# A minibinder against a DUF3303 domain-containing protein

The surface covered by this 93-residue minibinder spanned an acid-rich helix and neighbouring strands of a DUF3303 domain-containing protein from Pseudomonadota. All structures and effects on binding were computed, not measured.

Target (possibly one domain of the protein): MLFMVKLTHDYSTCQAHHPEKFPLFRDTLAKVSDHGIKVHGSYSNRLEHTAFMILEADTFEQLDAAFDPILEMGNFEVTPVIER

Starting binder: SDRPKELAEEFRRVFEESETLSEDMKKELEIQLEMVVYVGKKVAEGRGEKRLKRLYRQLQRAVRRAARDPAERARLLELLAELYQAFIEEAAA

In silico complex, binder last:
Amino acid sequence: MLFMVKLTHDYSTCQAHHPEKFPLFRDTLAKVSDHGIKVHGSYSNRLEHTAFMILEADTFEQLDAAFDPILEMGNFEVTPVIER
Amino acid sequence: SDRPKELAEEFRRVFEESETLSEDMKKELEIQLEMVVYVGKKVAEGRGEKRLKRLYRQLQRAVRRAARDPAERARLLELLAELYQAFIEEAAA
Repeated sequence: MLFMVKLTHDYSTCQAHHPEKFPLFRDTLAKVSDHGIKVHGSYSNRLEHTAFMILEADTFEQLDAAFDPILEMGNFEVTPVIER
Repeated sequence: SDRPKELAEEFRRVFEESETLSEDMKKELEIQLEMVVYVGKKVAEGRGEKRLKRLYRQLQRAVRRAARDPAERARLLELLAELYQAFIEEAAA
């Protein structure tokens, strides 16, 4: 199954309240492939604090487990997609 | 409570029996329903209400775009709203 993942980090909130959490965010994103997930593409817009990924996984549960350390730190949007 | 399970099963039955939804649309609805149910169970345990609301709104939009039959669309939207409320009510209990 293919998923588009949009992760928006609430920079003003996270930096003001939890500046120590950026390494966890960075490390979680870097380790997505360790969860049996194939990364087709990974992109960012640093000015909007947004990451975009095209991920292939067998289940949504694999994605949820991979992002579990950061699920509550920002907006985690998952959309199932198909390749055209 | 079995209420969310029963609502999810009825929602699935309605779109699976649809004569106007394509097989690709049915597959996408199934995946999104499974996502709602998975996160909804976590919300009933006190986690992820914001995530559930986003997934609920996403599936709501998918139903509005995909279900062309007005009666079928209305039924799917009704069941989805009841499913969302059932998870929210379990979290508050």

Binder helices 2 and 3 and the loop between them faced the target. Each variant was built on, and compared with, the parent sequence, meaning the best design up to that point. Swaps always refer to the binder.

## Y38→Q

Y38, in helix 2, lay against target F60, E61 and D64. Introduced into the binder, Y38→Q severely compromised predicted affinity. The variant could not be placed reliably on the target. A polar amide was probably a poor cover for the F60 ring.

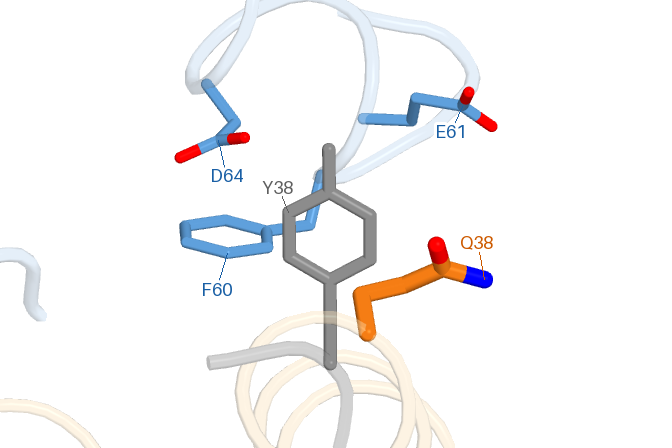
Y38→Q beside F60, E61 and D64, with the old side chain gray, the new one orange and target residues blue. The close-ups each come from a single predicted structure, whose polar contacts are dashed; the text goes by what most predictions agree on, which may be fewer bonds.

## R47→W + R51→L

Loop residue R47 formed a salt bridge with target D68, while R51, in helix 3, paired with D64 and touched L71. Predicted affinity after both swaps was sharply reduced. No dependable binding mode emerged, plausibly because neither replacement could pair with an acid.

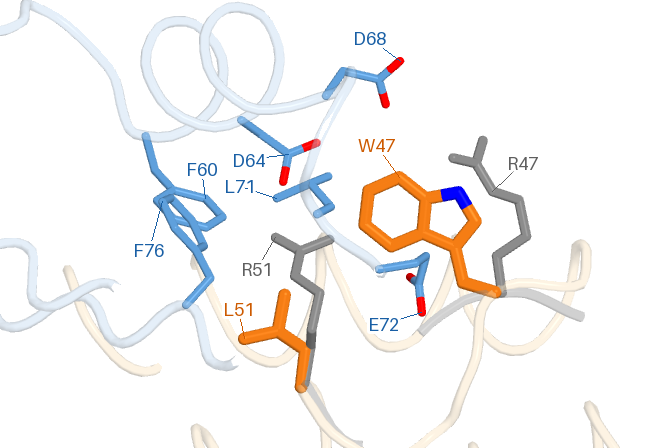
R47→W + R51→L, laid onto the earlier design's pose, with target F60, D64, D68, L71, E72 and F76.

## I31→L + M35→F

In helix 2, I31 touched target M1, F3 and P80, and M35 touched F60, V78 and P80. Under these swaps, modelled affinity hardly moved, and the parent sequence stayed. L31 lost F3, F35 lost P80 and V39 left F60, but binder E34 reached F60 and D24 paired with target R84. The gains may have offset the losses.

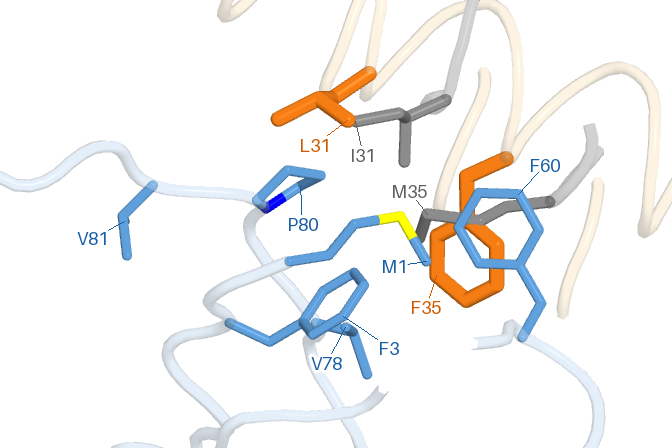
I31→L + M35→F with target M1, F3, F60, V78, P80 and V81.

## V39→Y

V39, in helix 2, rested on target F60. Variant V39→Y behaved as a badly compromised binder in the prediction. Its position on the target was uncertain; tyrosine may have been too bulky for the space.

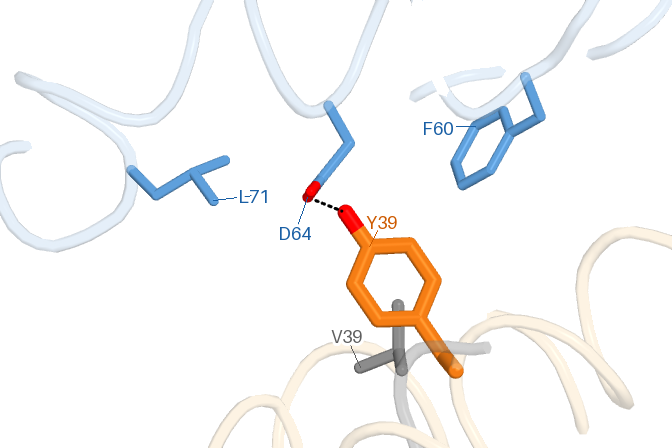
V39→Y with target F60, D64 and L71.

## Y38→W + R51→M

Y38 covered target F60, E61 and D64, and R51 met D64 and L71. Together, these swaps gave a far lower computed affinity. There was no reliable complex to inspect, and either the larger ring or the lost charge could have been responsible.

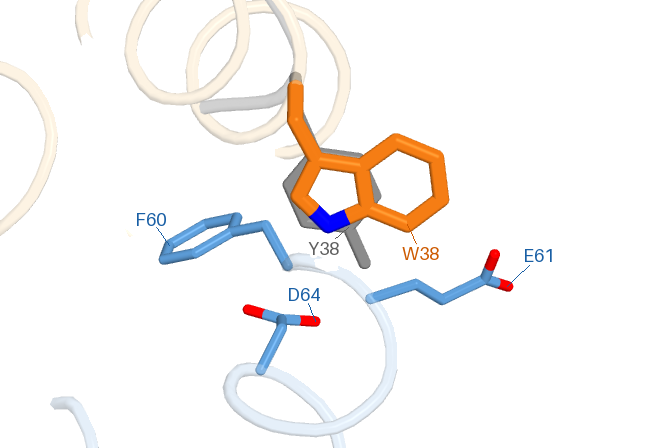
Y38→W with target F60, E61 and D64.

## Y38→H + R47→Y

Here the residues replaced were Y38, against target F60, E61 and D64, and R47, paired with D68. Expected affinity afterwards was greatly reduced. The binder found no convincing placement. A more polar ring beside F60 and the missing salt bridge were both plausible causes.

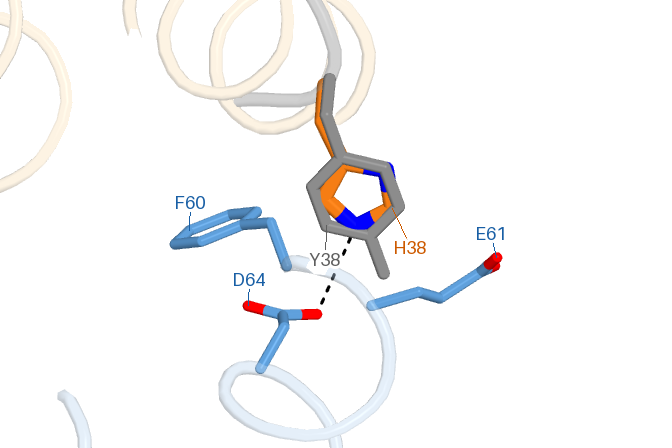
Y38→H with target F60, E61 and D64.

## M35→V

M35 spanned target F60, V78 and P80. Under M35→V, predicted affinity moved steeply downward. The arrangement of the complex became doubtful. Valine was probably too short to fill a space that methionine, and phenylalanine in an earlier variant, could occupy.

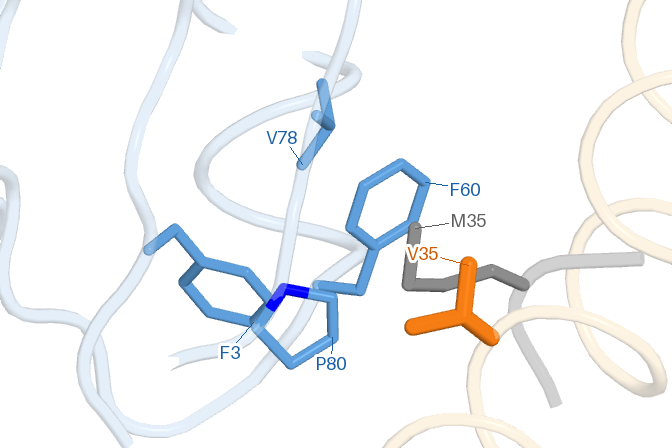
M35→V with target F3, F60, V78 and P80.

## Q58→R

Q58, in helix 3, hydrogen-bonded to target T79 and the backbone of V78. The Q58→R variant was modelled as a weaker binder. No trustworthy structure resulted, so contacts could not explain the loss.

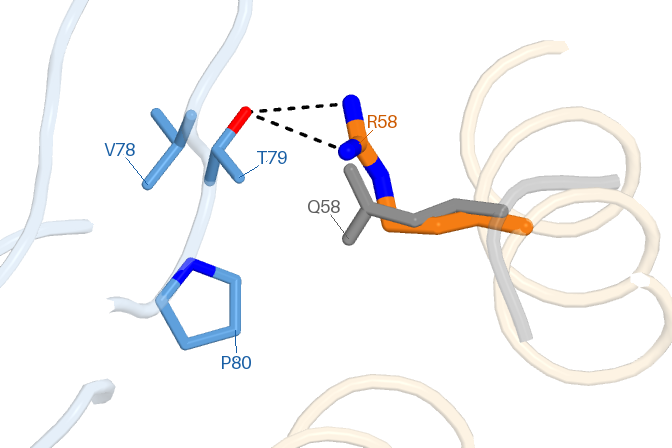
Q58→R with target V78, T79 and P80.

## Y38→V

Y38 still sat against target F60, E61 and D64. Introducing valine improved predicted affinity, and this variant became the parent sequence. V38 touched F60 and E61, and binder K42 gained a salt bridge to D68, although R54 and Q58 lost hydrogen bonds to N75 and V78, respectively. A compact nonpolar side chain may have covered F60 while letting K42 approach the acidic helix.

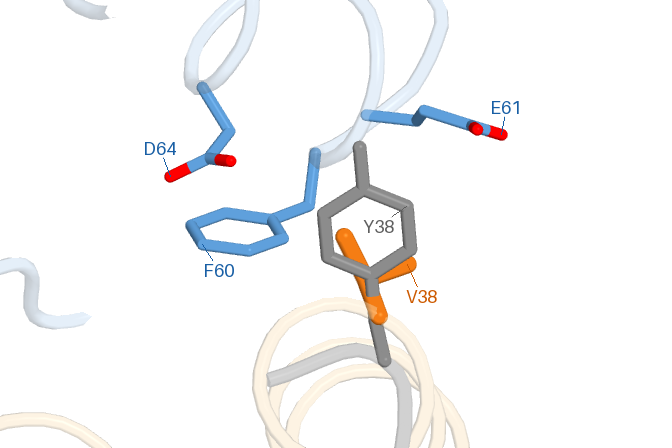
Y38→V with target F60, E61 and D64.

## E28→I + Q32→Y

In helix 2, E28 had no lasting target contact and Q32 touched P80. Computed affinity after the pair was improved, and both swaps were carried forward. I28 lay against target P80, V81 and I82, while Y32 stayed on P80. Binder D24 also reached I82, and E34 and R54 hydrogen-bonded to the F60 backbone and N75, respectively. Broader nonpolar coverage probably helped, though neither swap was tested alone.

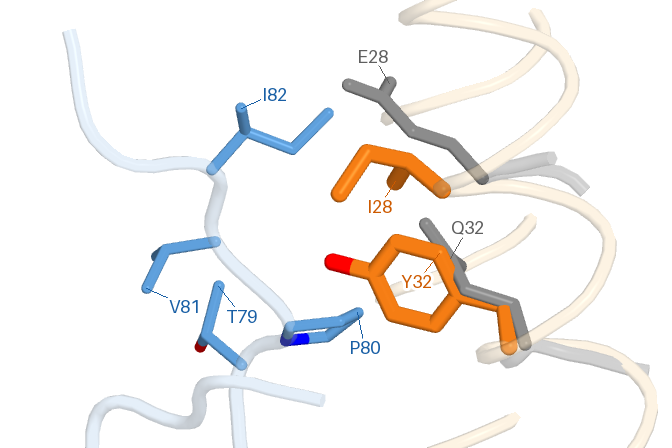
E28→I + Q32→Y with target T79, P80, V81 and I82.

## K27→V + Q58→W

K27, in helix 2, touched target I82, and Q58 was hydrogen-bonded to T79 and the V78 backbone. Under these swaps, predicted affinity moved downward. V27 kept I82, whereas W58 leaned on E77 without the glutamine's hydrogen bonds, and binder R54 shifted from N75 to the F76 backbone. Losing polar anchors along the strand was a likely cause.

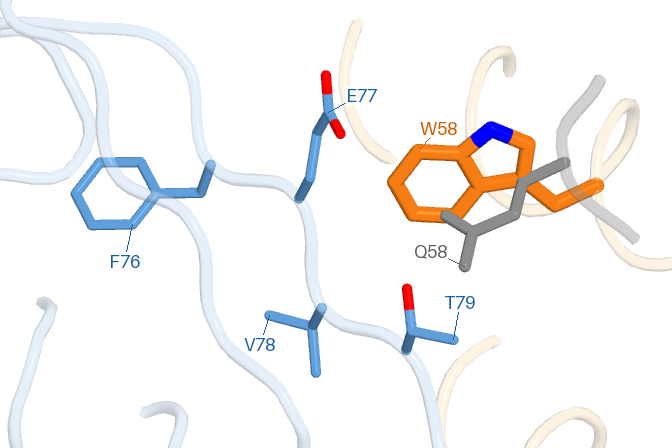
Q58→W with target F76, E77, V78 and T79.

## K42→H + R51→I

K42, in helix 2, formed salt bridges with target D64 and D68; R51 paired with D64 and touched L71 and F76. This variant behaved as a poorer binder in the model. H42 hydrogen-bonded to D64 and I51 retained L71 and F76, but their salt bridges were gone. Largely neutral replacements apparently could not stand in for charge here.

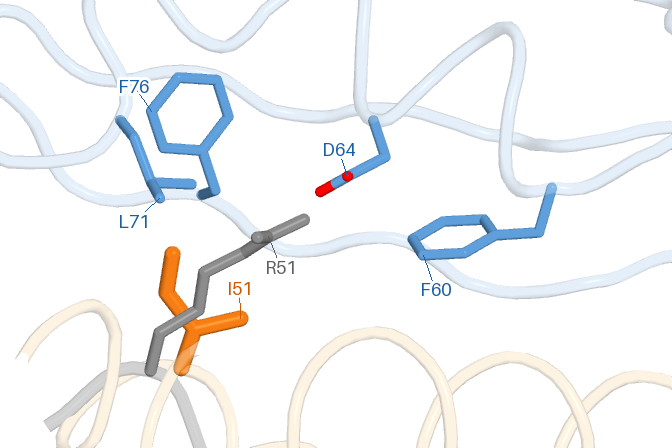
R51→I with target F60, D64, L71 and F76.

## E34→T + V38→K

E34, in helix 2, touched target F60 and hydrogen-bonded to its backbone, while V38 now touched F60 and D64. Introduced together, the swaps heavily compromised expected affinity. T34 made no persistent contact. K38 touched F60 and paired with E61, but binder K42 lost D68. The new salt bridge probably could not repay these losses.

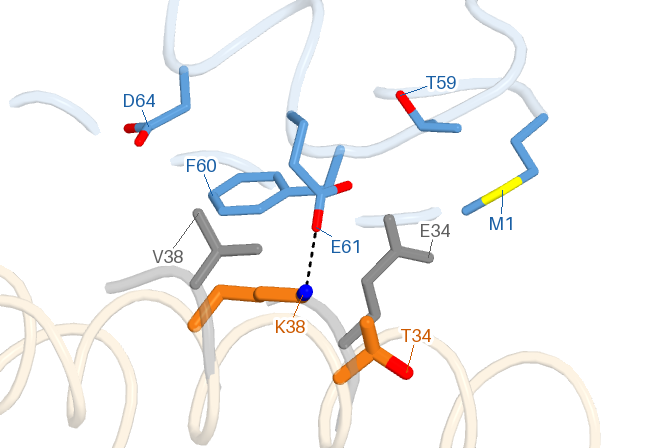
E34→T + V38→K with target M1, T59, F60, E61 and D64.

## I31→L + V39→T

I31 contacted target M1, F3 and P80, and V39 contacted F60. Predicted affinity after these swaps was much reduced. L31 again missed F3, T39 only grazed F60, and binder Q58 lost its bond to T79. Since leucine had been tolerated earlier, suspicion fell on the polar threonine, although that comparison involved a different parent sequence and partner swap.

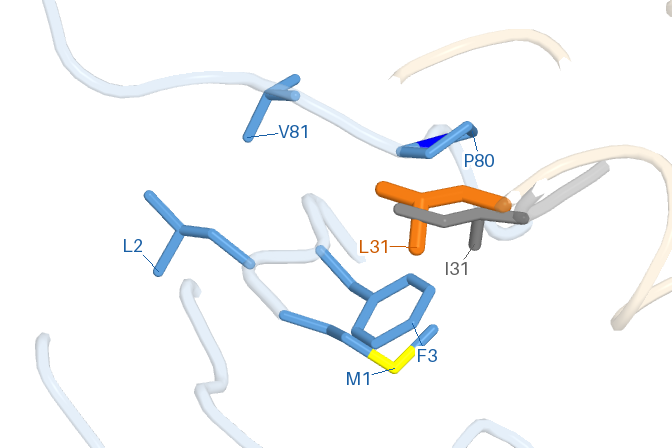
I31→L with target M1, L2, F3, P80 and V81.

## I31→T + Q58→R

I31 sat on target M1, F3 and P80, while Q58 bonded to T79 and the V78 backbone. Under this pair, modelled affinity moved upward, giving a new parent sequence. T31, β-branched like isoleucine, preserved the same contacts. R58 kept the hydrogen bonds and also lay against E77. Q58→R alone had lowered predicted affinity in the starting binder, so the gain may have come from T31, the combination, or the changed background.

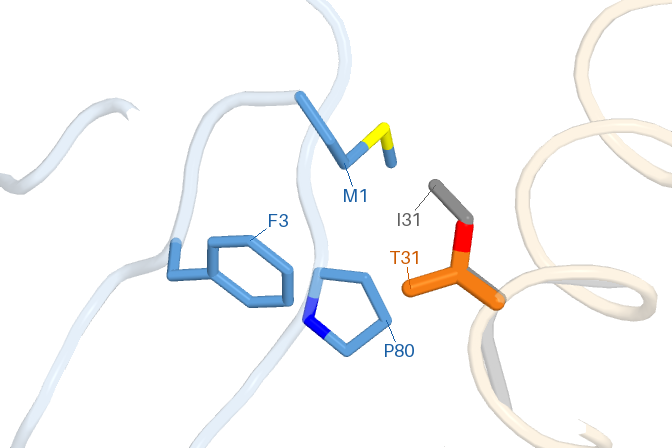
I31→T with target M1, F3 and P80.

## R47→S

R47 now formed salt bridges with target D68 and E72. Variant R47→S was predicted to be a far weaker binder. S47 held no stable contact, binder R54 lost its bond to N75, and R58 left E77. The long, charged side chain had probably anchored the loop and steadied helix 3.

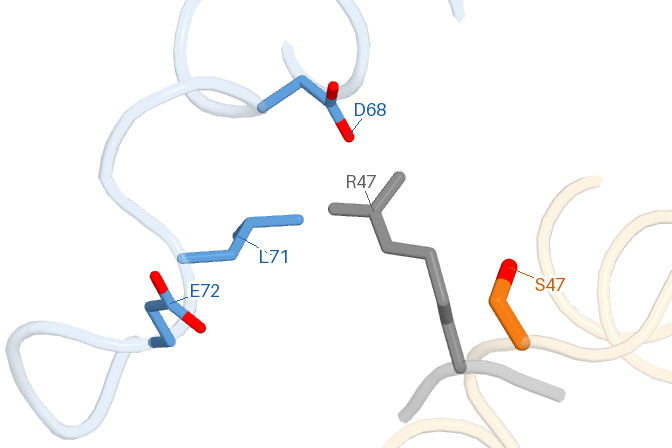
R47→S with target D68, L71 and E72.

## The resulting design and what the target favored

The best design carried E28→I + I31→T + Q32→Y + Y38→V + Q58→R. It had a confidently modelled interface and was predicted to bind far better than the starting binder.

Final binder: SDRPKELAEEFRRVFEESETLSEDMKKILETYLEMVVVVGKKVAEGRGEKRLKRLYRRLQRAVRRAARDPAERARLLELLAELYQAFIEEAAA

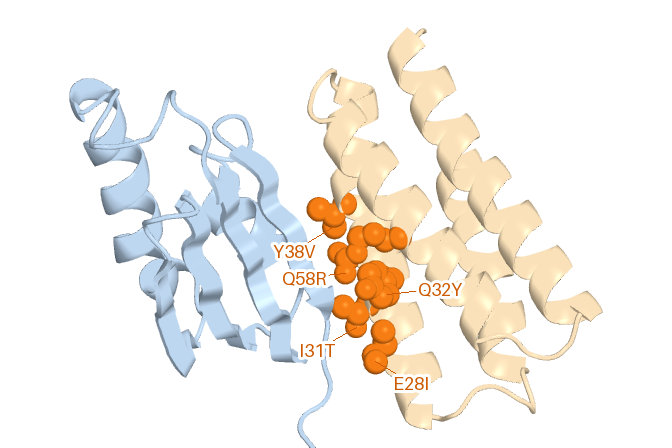
The whole final complex, with the target pale blue, the binder pale orange and side chains that differ from the start as orange spheres.

The predictions favored nonpolar coverage of target F60 and P80 by helix 2: a long side chain such as methionine at binder position 35, and compact valines at 38 and 39. I28 and Y32 together extended that coverage around P80 and I82. At 31, isoleucine and threonine reached target F3, which leucine missed.

Around this core, they favored positive charges at binder 42, 47 and 51, facing target D64, D68 and E72. Hydrogen bonds from E34 to the F60 backbone, R54 to N75, and position 58 to V78 and T79 completed the interface, with arginine at 58 favored only in the later background alongside T31.

By these predictions, the things to avoid were valine at 35, tyrosine at 39, glutamine at 38 and loss of the arginine at 47. Paired swaps also argued, less directly, against other polar residues at 38 or 39, tryptophan at 38 or 58, and neutral residues at 42 and 51.